Researcher: The target is an antibiotic biosynthesis monooxygenase from Pseudomonadota, and the site spans helices, a strand and an adjoining loop.

Target sequence: MTHLIAIAATARAKANRSEELGAAFMALVAPSRAEPGSIVYELHRSTQDADLWMVYEVWASQEAFDAHLATAHLQAFLGRAPELVEGDIDIQPFVPLTRAP

Starting nanobody: QVQLVESGGGLVQAGGSLRLSCAASGRTSSRKTVGWFRQAPGKEREIVGAILTISTKAYYADSVRGRVTISRDYAQNTVYLQMNSLKPEDTAVYYCAAARSLGLLEGLEPEDFDYWGQGTQVTVSS

Here is the predicted structure of the unmutated complex.
């Protein structure tokens, strides 16, 4: 029941929209870190490709992650994503094997 | 390429229950949102509910809220629609649909979905 969930979310910006995508991601950071069950929420930009962005997340439970998906701040981001992101956002869930609860 | 096949439709009396199945083939990365839609004769296709594959919670349209449950079985690539307390107005062809993108929890429309099943008929008699 109390299994941690890690998320690797990766997105590539549309042409000339990378700064906008980065700003949209940045707007998620503080509200997401304030959610119950948020343990890690860190935005990254690729050093090899300025259009590529990644968020690494750790949530205290599946329930916490489910609640995150329903928040106004994430829903607002998802509504903008089709304008900013080339193709689809890649989202991969993991079980952390070395992080203590 | 994703293929979706619905099953489990049929005739049921008002107040009864049915469970529909949507069996999927193709890559799971291509099915980030799965939705159930229905279309009654002479009406437009409308959403029944949807689930994000990375979540355990589903969205349900107001017309069916409290009467339906969407669940999934990752091992069999199957999404279920459990319908209870069925009414004659639930009579429709029910469609399973999948989208490659994460969808909004609200405001999902048929054009948001990339892949569609052939549909399965549900008939609720009074």
């Amino acid at each position: 029941m109390t299994h941690l969930i890690a998320i690797a979310a990766t997105a590539r910006a549309k042409a000339n929209r990378s700064e906008e995508l980065g700003a949209a991601f940045m707007a998620l950071v503080a509200p997401s870190r304030a959610e119950p069950g948020s343990i890690v929420y860190e935005l990254h930009r690729s050093t090899q490709d300025a259009d590529l962005w990644m968020v690494y997340e750790v949530w205290a439970s599946q329930e916490a992650f489910d609640a995150h998906l329903a928040t106004a701040h994430l829903q607002a981001f998802l509504g903008r994503a089709p304008e900013l992101v080339e193709g689809d956002i890649d989202i991969q869930p993991f079980v952390p094997l070395t992080r203590a609860p | 390429q994703v293929q979706l096949v619905e099953s489990g439709g049929g005739l049921v009396q008002a107040g009864g229950s049915l469970r529909l199945s949507c069996a999927a083939s193709g890559r799971t990365s291509s099915r980030k949102t799965v939705g159930w839609f229905r279309q009654a004769p002479g009406k437009e296709r409308e959403i029944v509910g949807a689930i994000l594959t990375i979540s355990t919670k589903a969205y349900y349209a107001d017309s069916v809220r409290g009467r339906v449950t969407i669940s999934r079985d990752y091992a069999q690539n199957t999404v279920y629609l459990q319908m209870n307390s069925l009414k004659p107005e639930d009579t429709a062809v029910y469609y399973c649909a999948a989208a490659r993108s994460l969808g909004l929890l609200e405001g999902l429309e048929p054009e948001d979905f990339d892949y569609w099943g052939q549909g399965t008929q549900v008939t609720v008699s009074s």

How do they meet?

Modeller: All structures and binding effects here are computed, not measured. Numbering runs sequentially along each chain. In the binder's CDR2 loop, I54 rests against target F65, L69 and I91, with a backbone hydrogen bond to Q62. Binder S55 and T56 hydrogen-bond to target D66, which binder K57 also contacts. In CDR3, L102 meets target L78 and I91. Each round alters the template, meaning the best nanobody so far.

Researcher: What do I54V in CDR2 and E111S in CDR3 do?

Modeller: They are predicted to diminish binding. Valine shortens a side chain lying on hydrophobic target residues, while E111 has no lasting contact to lose. The variant cannot be placed reliably, so its contacts are unknown.

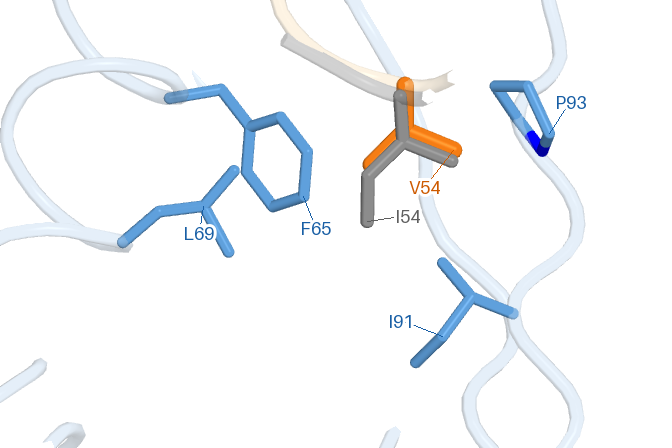
I54V is shown with the old side chain gray, the new one orange, and target F65, L69, I91 and P93 blue. Throughout, dashed lines are the polar contacts of just the one model drawn; some don't hold up in repeat predictions, and the text doesn't count them.

Researcher: And L104R in CDR3?

Modeller: The modelled interaction gets weaker. Leucine only grazes target Q75, and the arginine variant's position is uncertain, so contacts don't explain this.

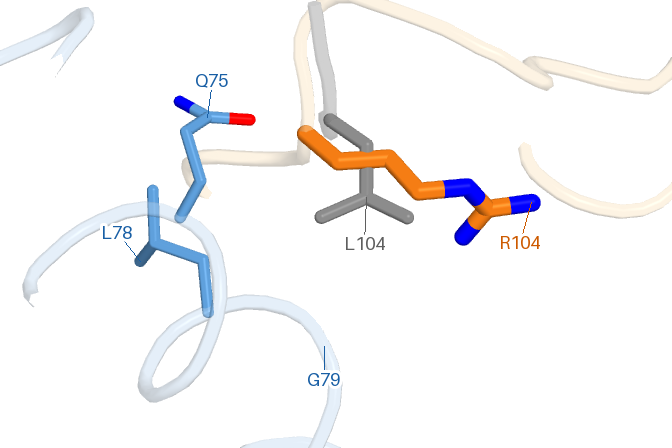
L104R appears beside target Q75, L78 and G79.

Researcher: What about its neighbour, L105G?

Modeller: The calculation disfavors it. L105 has no consistent target partner, yet no dependable binding arrangement emerges without it. Glycine may make CDR3 too flexible.

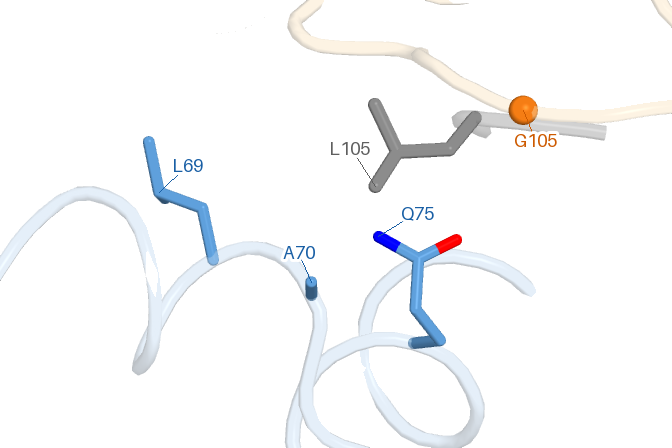
L105G is overlaid on the template pose near target L69, A70 and Q75.

Researcher: How does I54M fare?

Modeller: It is predicted to be deleterious, with no clear docking. Methionine is hydrophobic too, but may fit target F65, L69 and I91 less snugly than the stiffer, branched isoleucine.

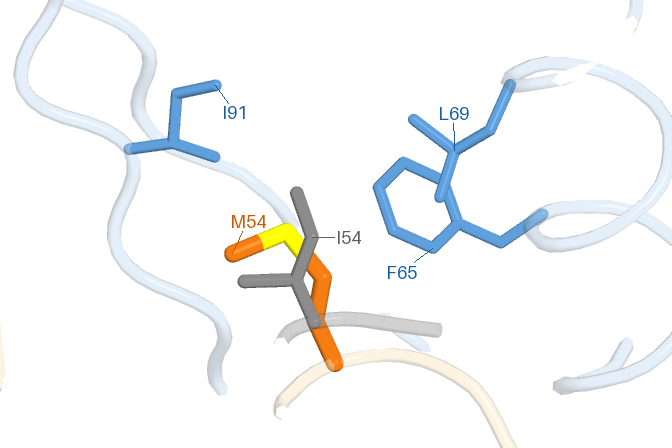
I54M is drawn with target F65, L69 and I91.

Researcher: Suppose I54V comes with L104T?

Modeller: Predicted binding diminishes. Both swaps remove hydrophobic surface, one facing target F65 and one near Q75. The new contacts are unresolved, and neither swap can be singled out.

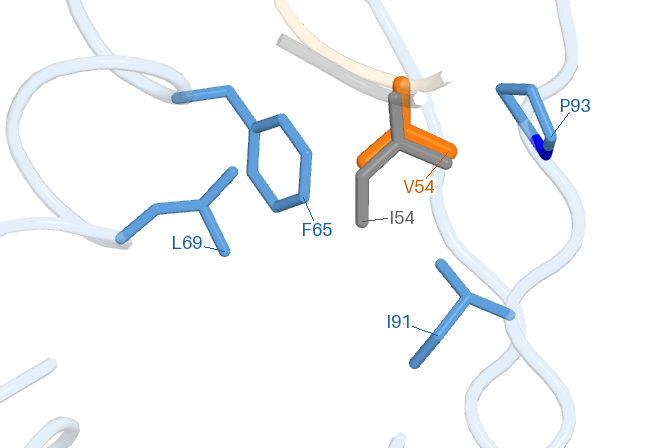
I54V appears with target F65, L69, I91 and P93.

Researcher: What happens with S55K in CDR2?

Modeller: That swap is disfavored by the calculation, and its placement is doubtful. Lysine could in principle pair with acidic target D66, but is probably too long to replace serine's close hydrogen bond.

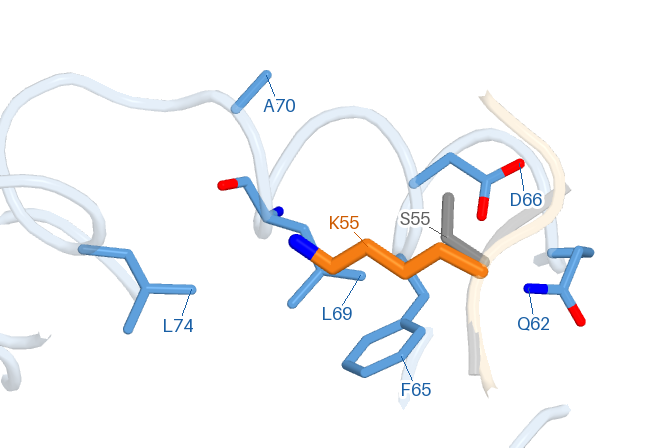
S55K is overlaid on the template pose near target Q62, D66 and L69.

Researcher: And L52V with I54F, both in CDR2?

Modeller: The modelled interaction weakens, leaving no trustworthy geometry. Valine may lose leucine's faint touch on target L69, while phenylalanine's ring may crowd the patch that isoleucine occupies.

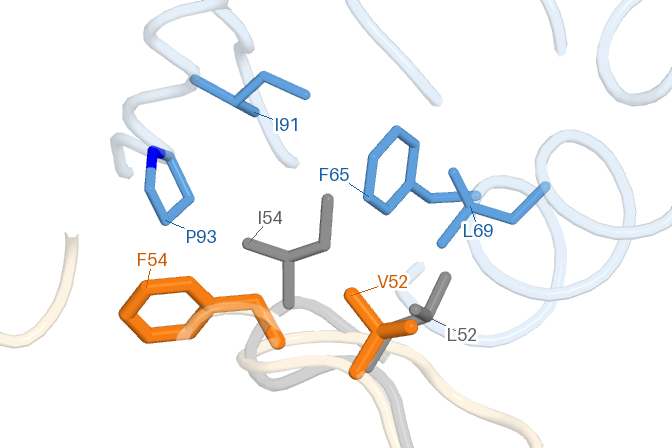
I54F and L52V are overlaid on the template pose beside target F65, L69 and I91.

Researcher: What about S55R plus T56Y?

Modeller: The pair is predicted to be deleterious. Both original residues hydrogen-bond to target D66, and threonine also leans on target Q62. Their bulky replacements probably cannot keep that arrangement, though the new interface is undetermined.

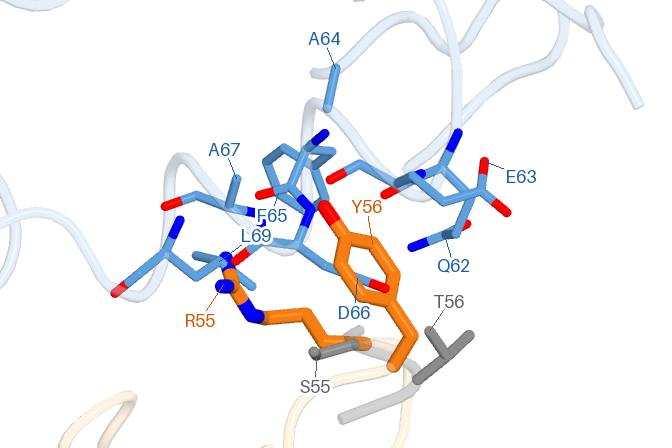
T56Y and S55R are overlaid on the template pose around target Q62, F65 and D66.

Researcher: What does I54W do?

Modeller: It is expected to diminish binding, and yields no reliable complex. With methionine also disfavored, the patch at target F65, L69 and I91 seems to select for shape as well as hydrophobicity.

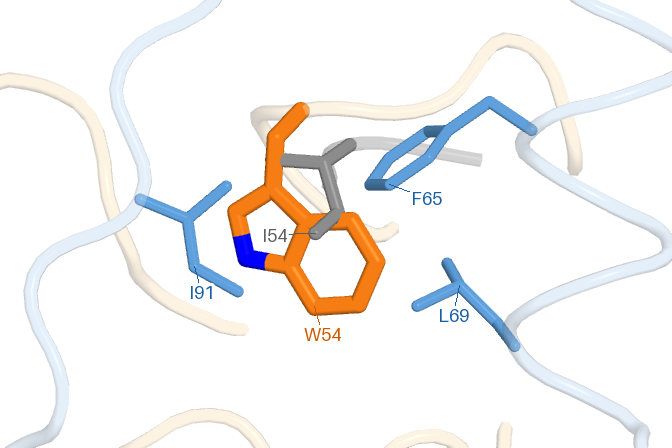
I54W is shown beside target F65, L69 and I91.

Researcher: How about S101R and L105E in CDR3?

Modeller: The calculation disfavors them. Serine just brushes target D88, leucine has no regular partner, and the variant's orientation is unclear, so contacts offer little explanation.

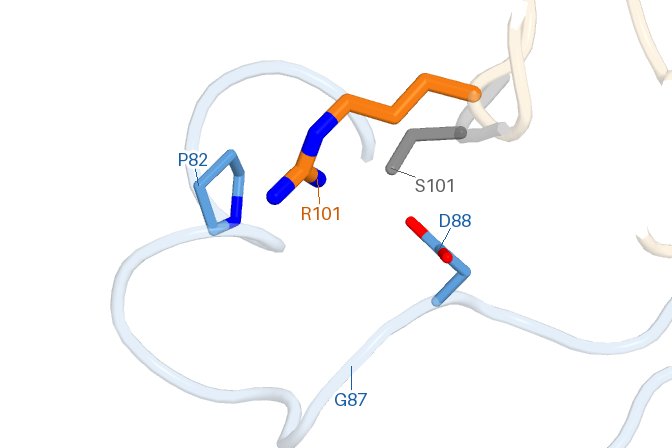
S101R appears near target P82, G87 and D88.

Researcher: And K32V in CDR1 with L104Y?

Modeller: The modelled interaction gets weaker, with no settled placement. Lysine lightly touches target D88 and I89, as leucine does Q75. Losing a positive charge near D88 might matter, but the swaps aren't separated.

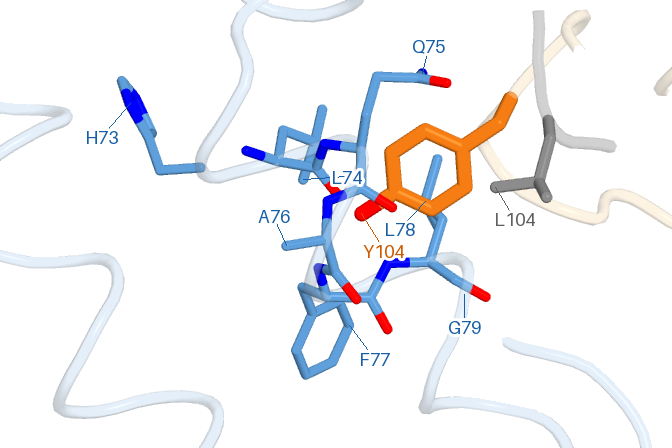
L104Y is overlaid on the template pose by target Q75, L78 and G79.

Researcher: What comes of S29R in CDR1 with L102Y in CDR3?

Modeller: They are predicted to boost binding, and both enter the template. Unlike the serine, R29 reaches the target, hydrogen-bonding to Q92. Y102 keeps leucine's contact with target I91 but loses L78. Elsewhere, binder L52 settles against target L69, and I54 loses its backbone bond to target Q62. Either swap could supply the gain.

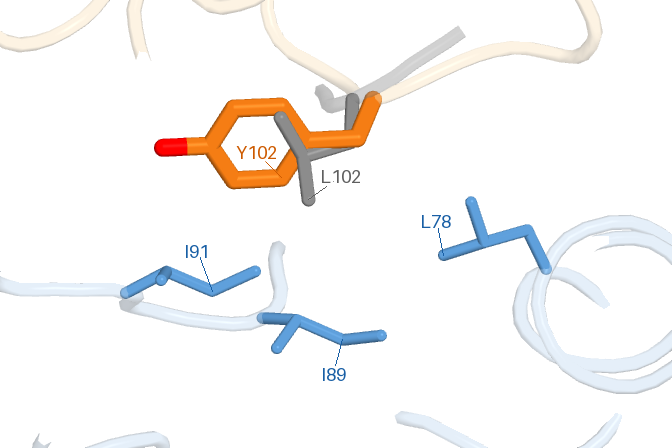
L102Y is drawn with target L78, I89 and I91.

Researcher: From there, what about I54V with Y102L?

Modeller: Predicted binding diminishes sharply, and the docking becomes unreliable. Both template residues contact target I91, so shrinking them together may leave the hydrophobic patch poorly covered.

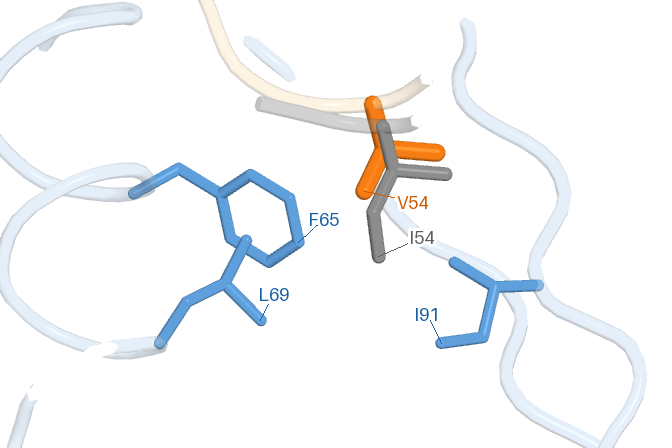
I54V is shown near target F65, L69 and I91.

Researcher: And L52V with S55V?

Modeller: They are strongly disfavored by the calculation. The new contacts are unknown, but V52 has less reach toward target L69, and V55 lacks a hydroxyl for bonding to target D66.

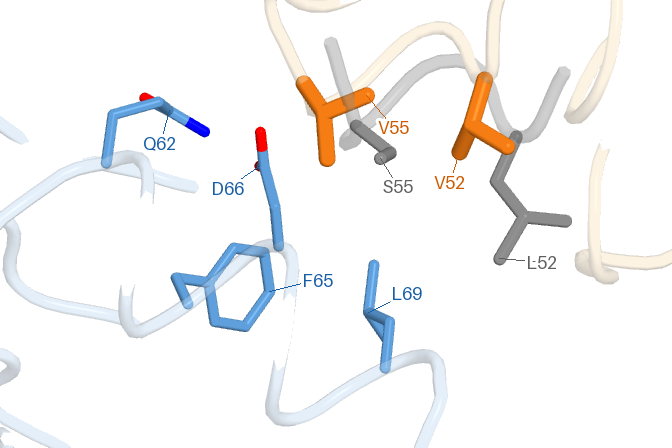
S55V and L52V appear with target Q62, F65, D66 and L69.

Researcher: What if I54W and S55K are combined?

Modeller: The modelled interaction gets much weaker, without a credible arrangement. Each is disfavored alone in the starting design, and together they probably disturb both the hydrophobic fit and the bond to target D66.

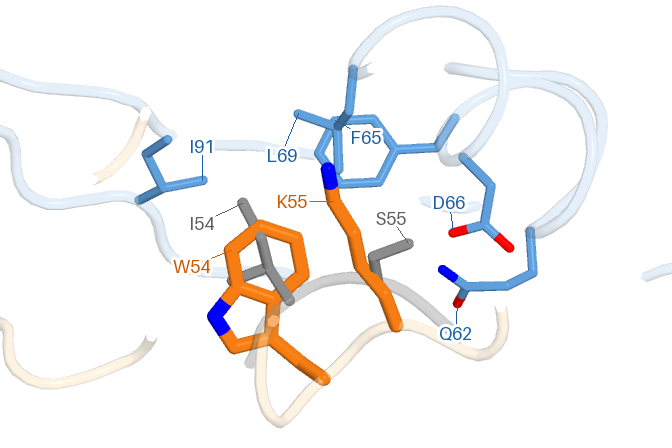
I54W and S55K are overlaid on the template pose near target F65, D66, L69 and I91.

Researcher: How about L52Y in CDR2 with G103L in CDR3?

Modeller: This round is predicted to be highly beneficial, and both swaps join the template. Y52 keeps the contact with target L69 and adds a hydrogen bond to Q75, as suits a ring tipped with a hydroxyl. L103 skims target L78, where glycine has no stable contact. Binder I54 regains its backbone bond to target Q62 and reaches P93, while binder Y102 picks up target L78. Both loops seem better seated, though the credit cannot be divided.

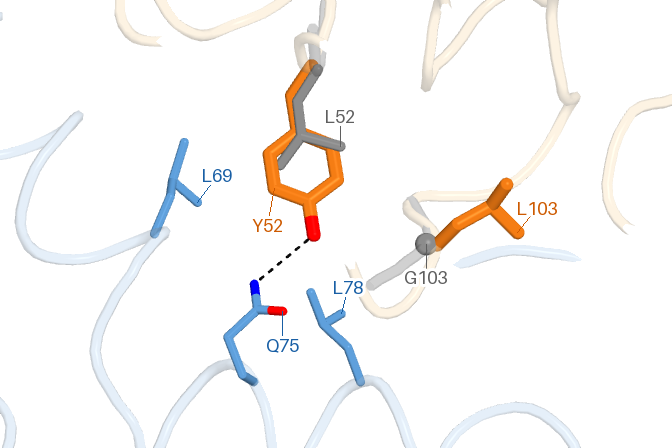
L52Y and G103L are drawn with target L69, Q75 and L78.

Researcher: What do Y52I and S55R do?

Modeller: They are predicted to diminish binding greatly, leaving the complex ill-defined. Isoleucine cannot reproduce tyrosine's hydrogen bond to target Q75, and arginine may be too large for serine's place at target D66.

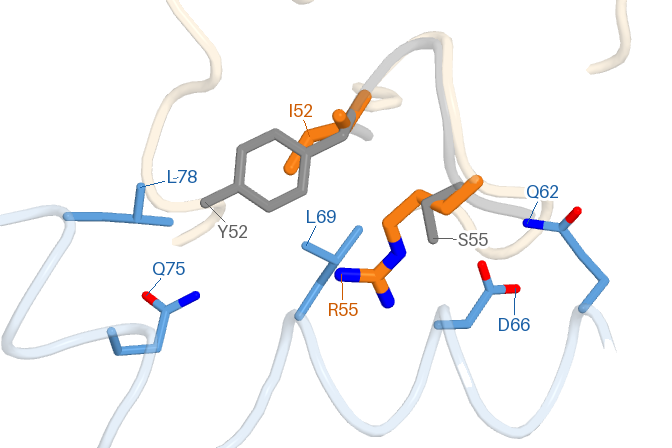
S55R and Y52I appear near target D66, L69 and Q75.

Researcher: And L104R on this template?

Modeller: The calculation favors it, so it is carried forward. Leucine by now lies against target Q75 and G79, and arginine retains only G79, which doesn't explain the gain. The same swap is disfavored in the starting design, so its effect appears to depend on the intervening changes.

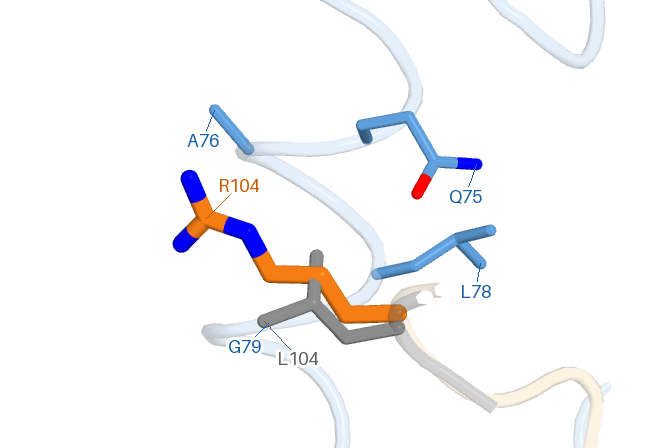
L104R is shown with target Q75, A76, L78 and G79.

Researcher: What about Y52K with Y102L?

Modeller: They are predicted to be severely deleterious, and the binder's position becomes uncertain. One lost ring contacts target L69 and bonds to Q75, while the other covers L78 and I91. Flexible, charged lysine and smaller leucine plausibly cannot replace them together.

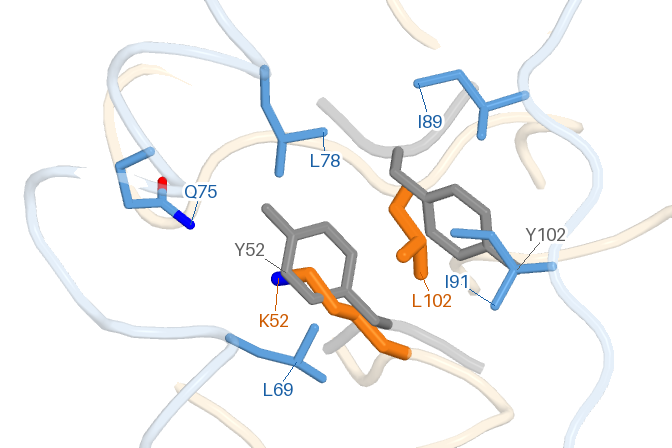
Y102L and Y52K appear beside target L69, Q75, L78 and I91.

Researcher: Which design comes out best overall?

Modeller: The one carrying S29R, L52Y, L102Y, G103L and R104 in place of L104. It is strongly favored over the start by the calculation, and its interface is predicted with confidence.

Final sequence: QVQLVESGGGLVQAGGSLRLSCAASGRTRSRKTVGWFRQAPGKEREIVGAIYTISTKAYYADSVRGRVTISRDYAQNTVYLQMNSLKPEDTAVYYCAAARSYLRLEGLEPEDFDYWGQGTQVTVSS

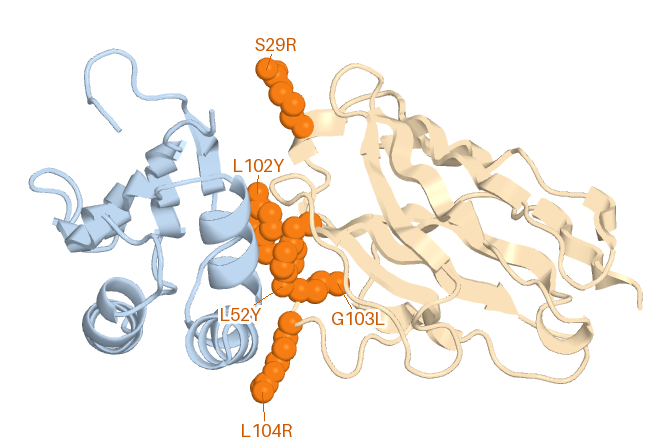
The final complex shows the target pale blue, the binder pale orange, and side chains changed from the start as orange spheres.

Researcher: So what does this target want from a binder?

Modeller: The predictions favor hydrophobic contact bordered by hydrogen bonds. In CDR2, that means isoleucine at 54 against target F65, L69, I91 and P93, and tyrosine at 52 spanning target L69 and Q75. Small hydroxyl side chains at 55 and 56 suit target D66, with binder K57 alongside.

In CDR3, they favor tyrosine at 102 over target L78 and I91 and, with the other swaps present, arginine at 104 by target G79. Binder S101 bonds to target D88, and binder L105 meets target Q75 with a backbone bond. Binder R29 and L103 are less certain contributors, since neither is tried alone or features among the final contacts.

The predictions argue against reshaping binder position 54, putting long, charged side chains at 55 or glycine at 105, and combinations that remove either of those tyrosines.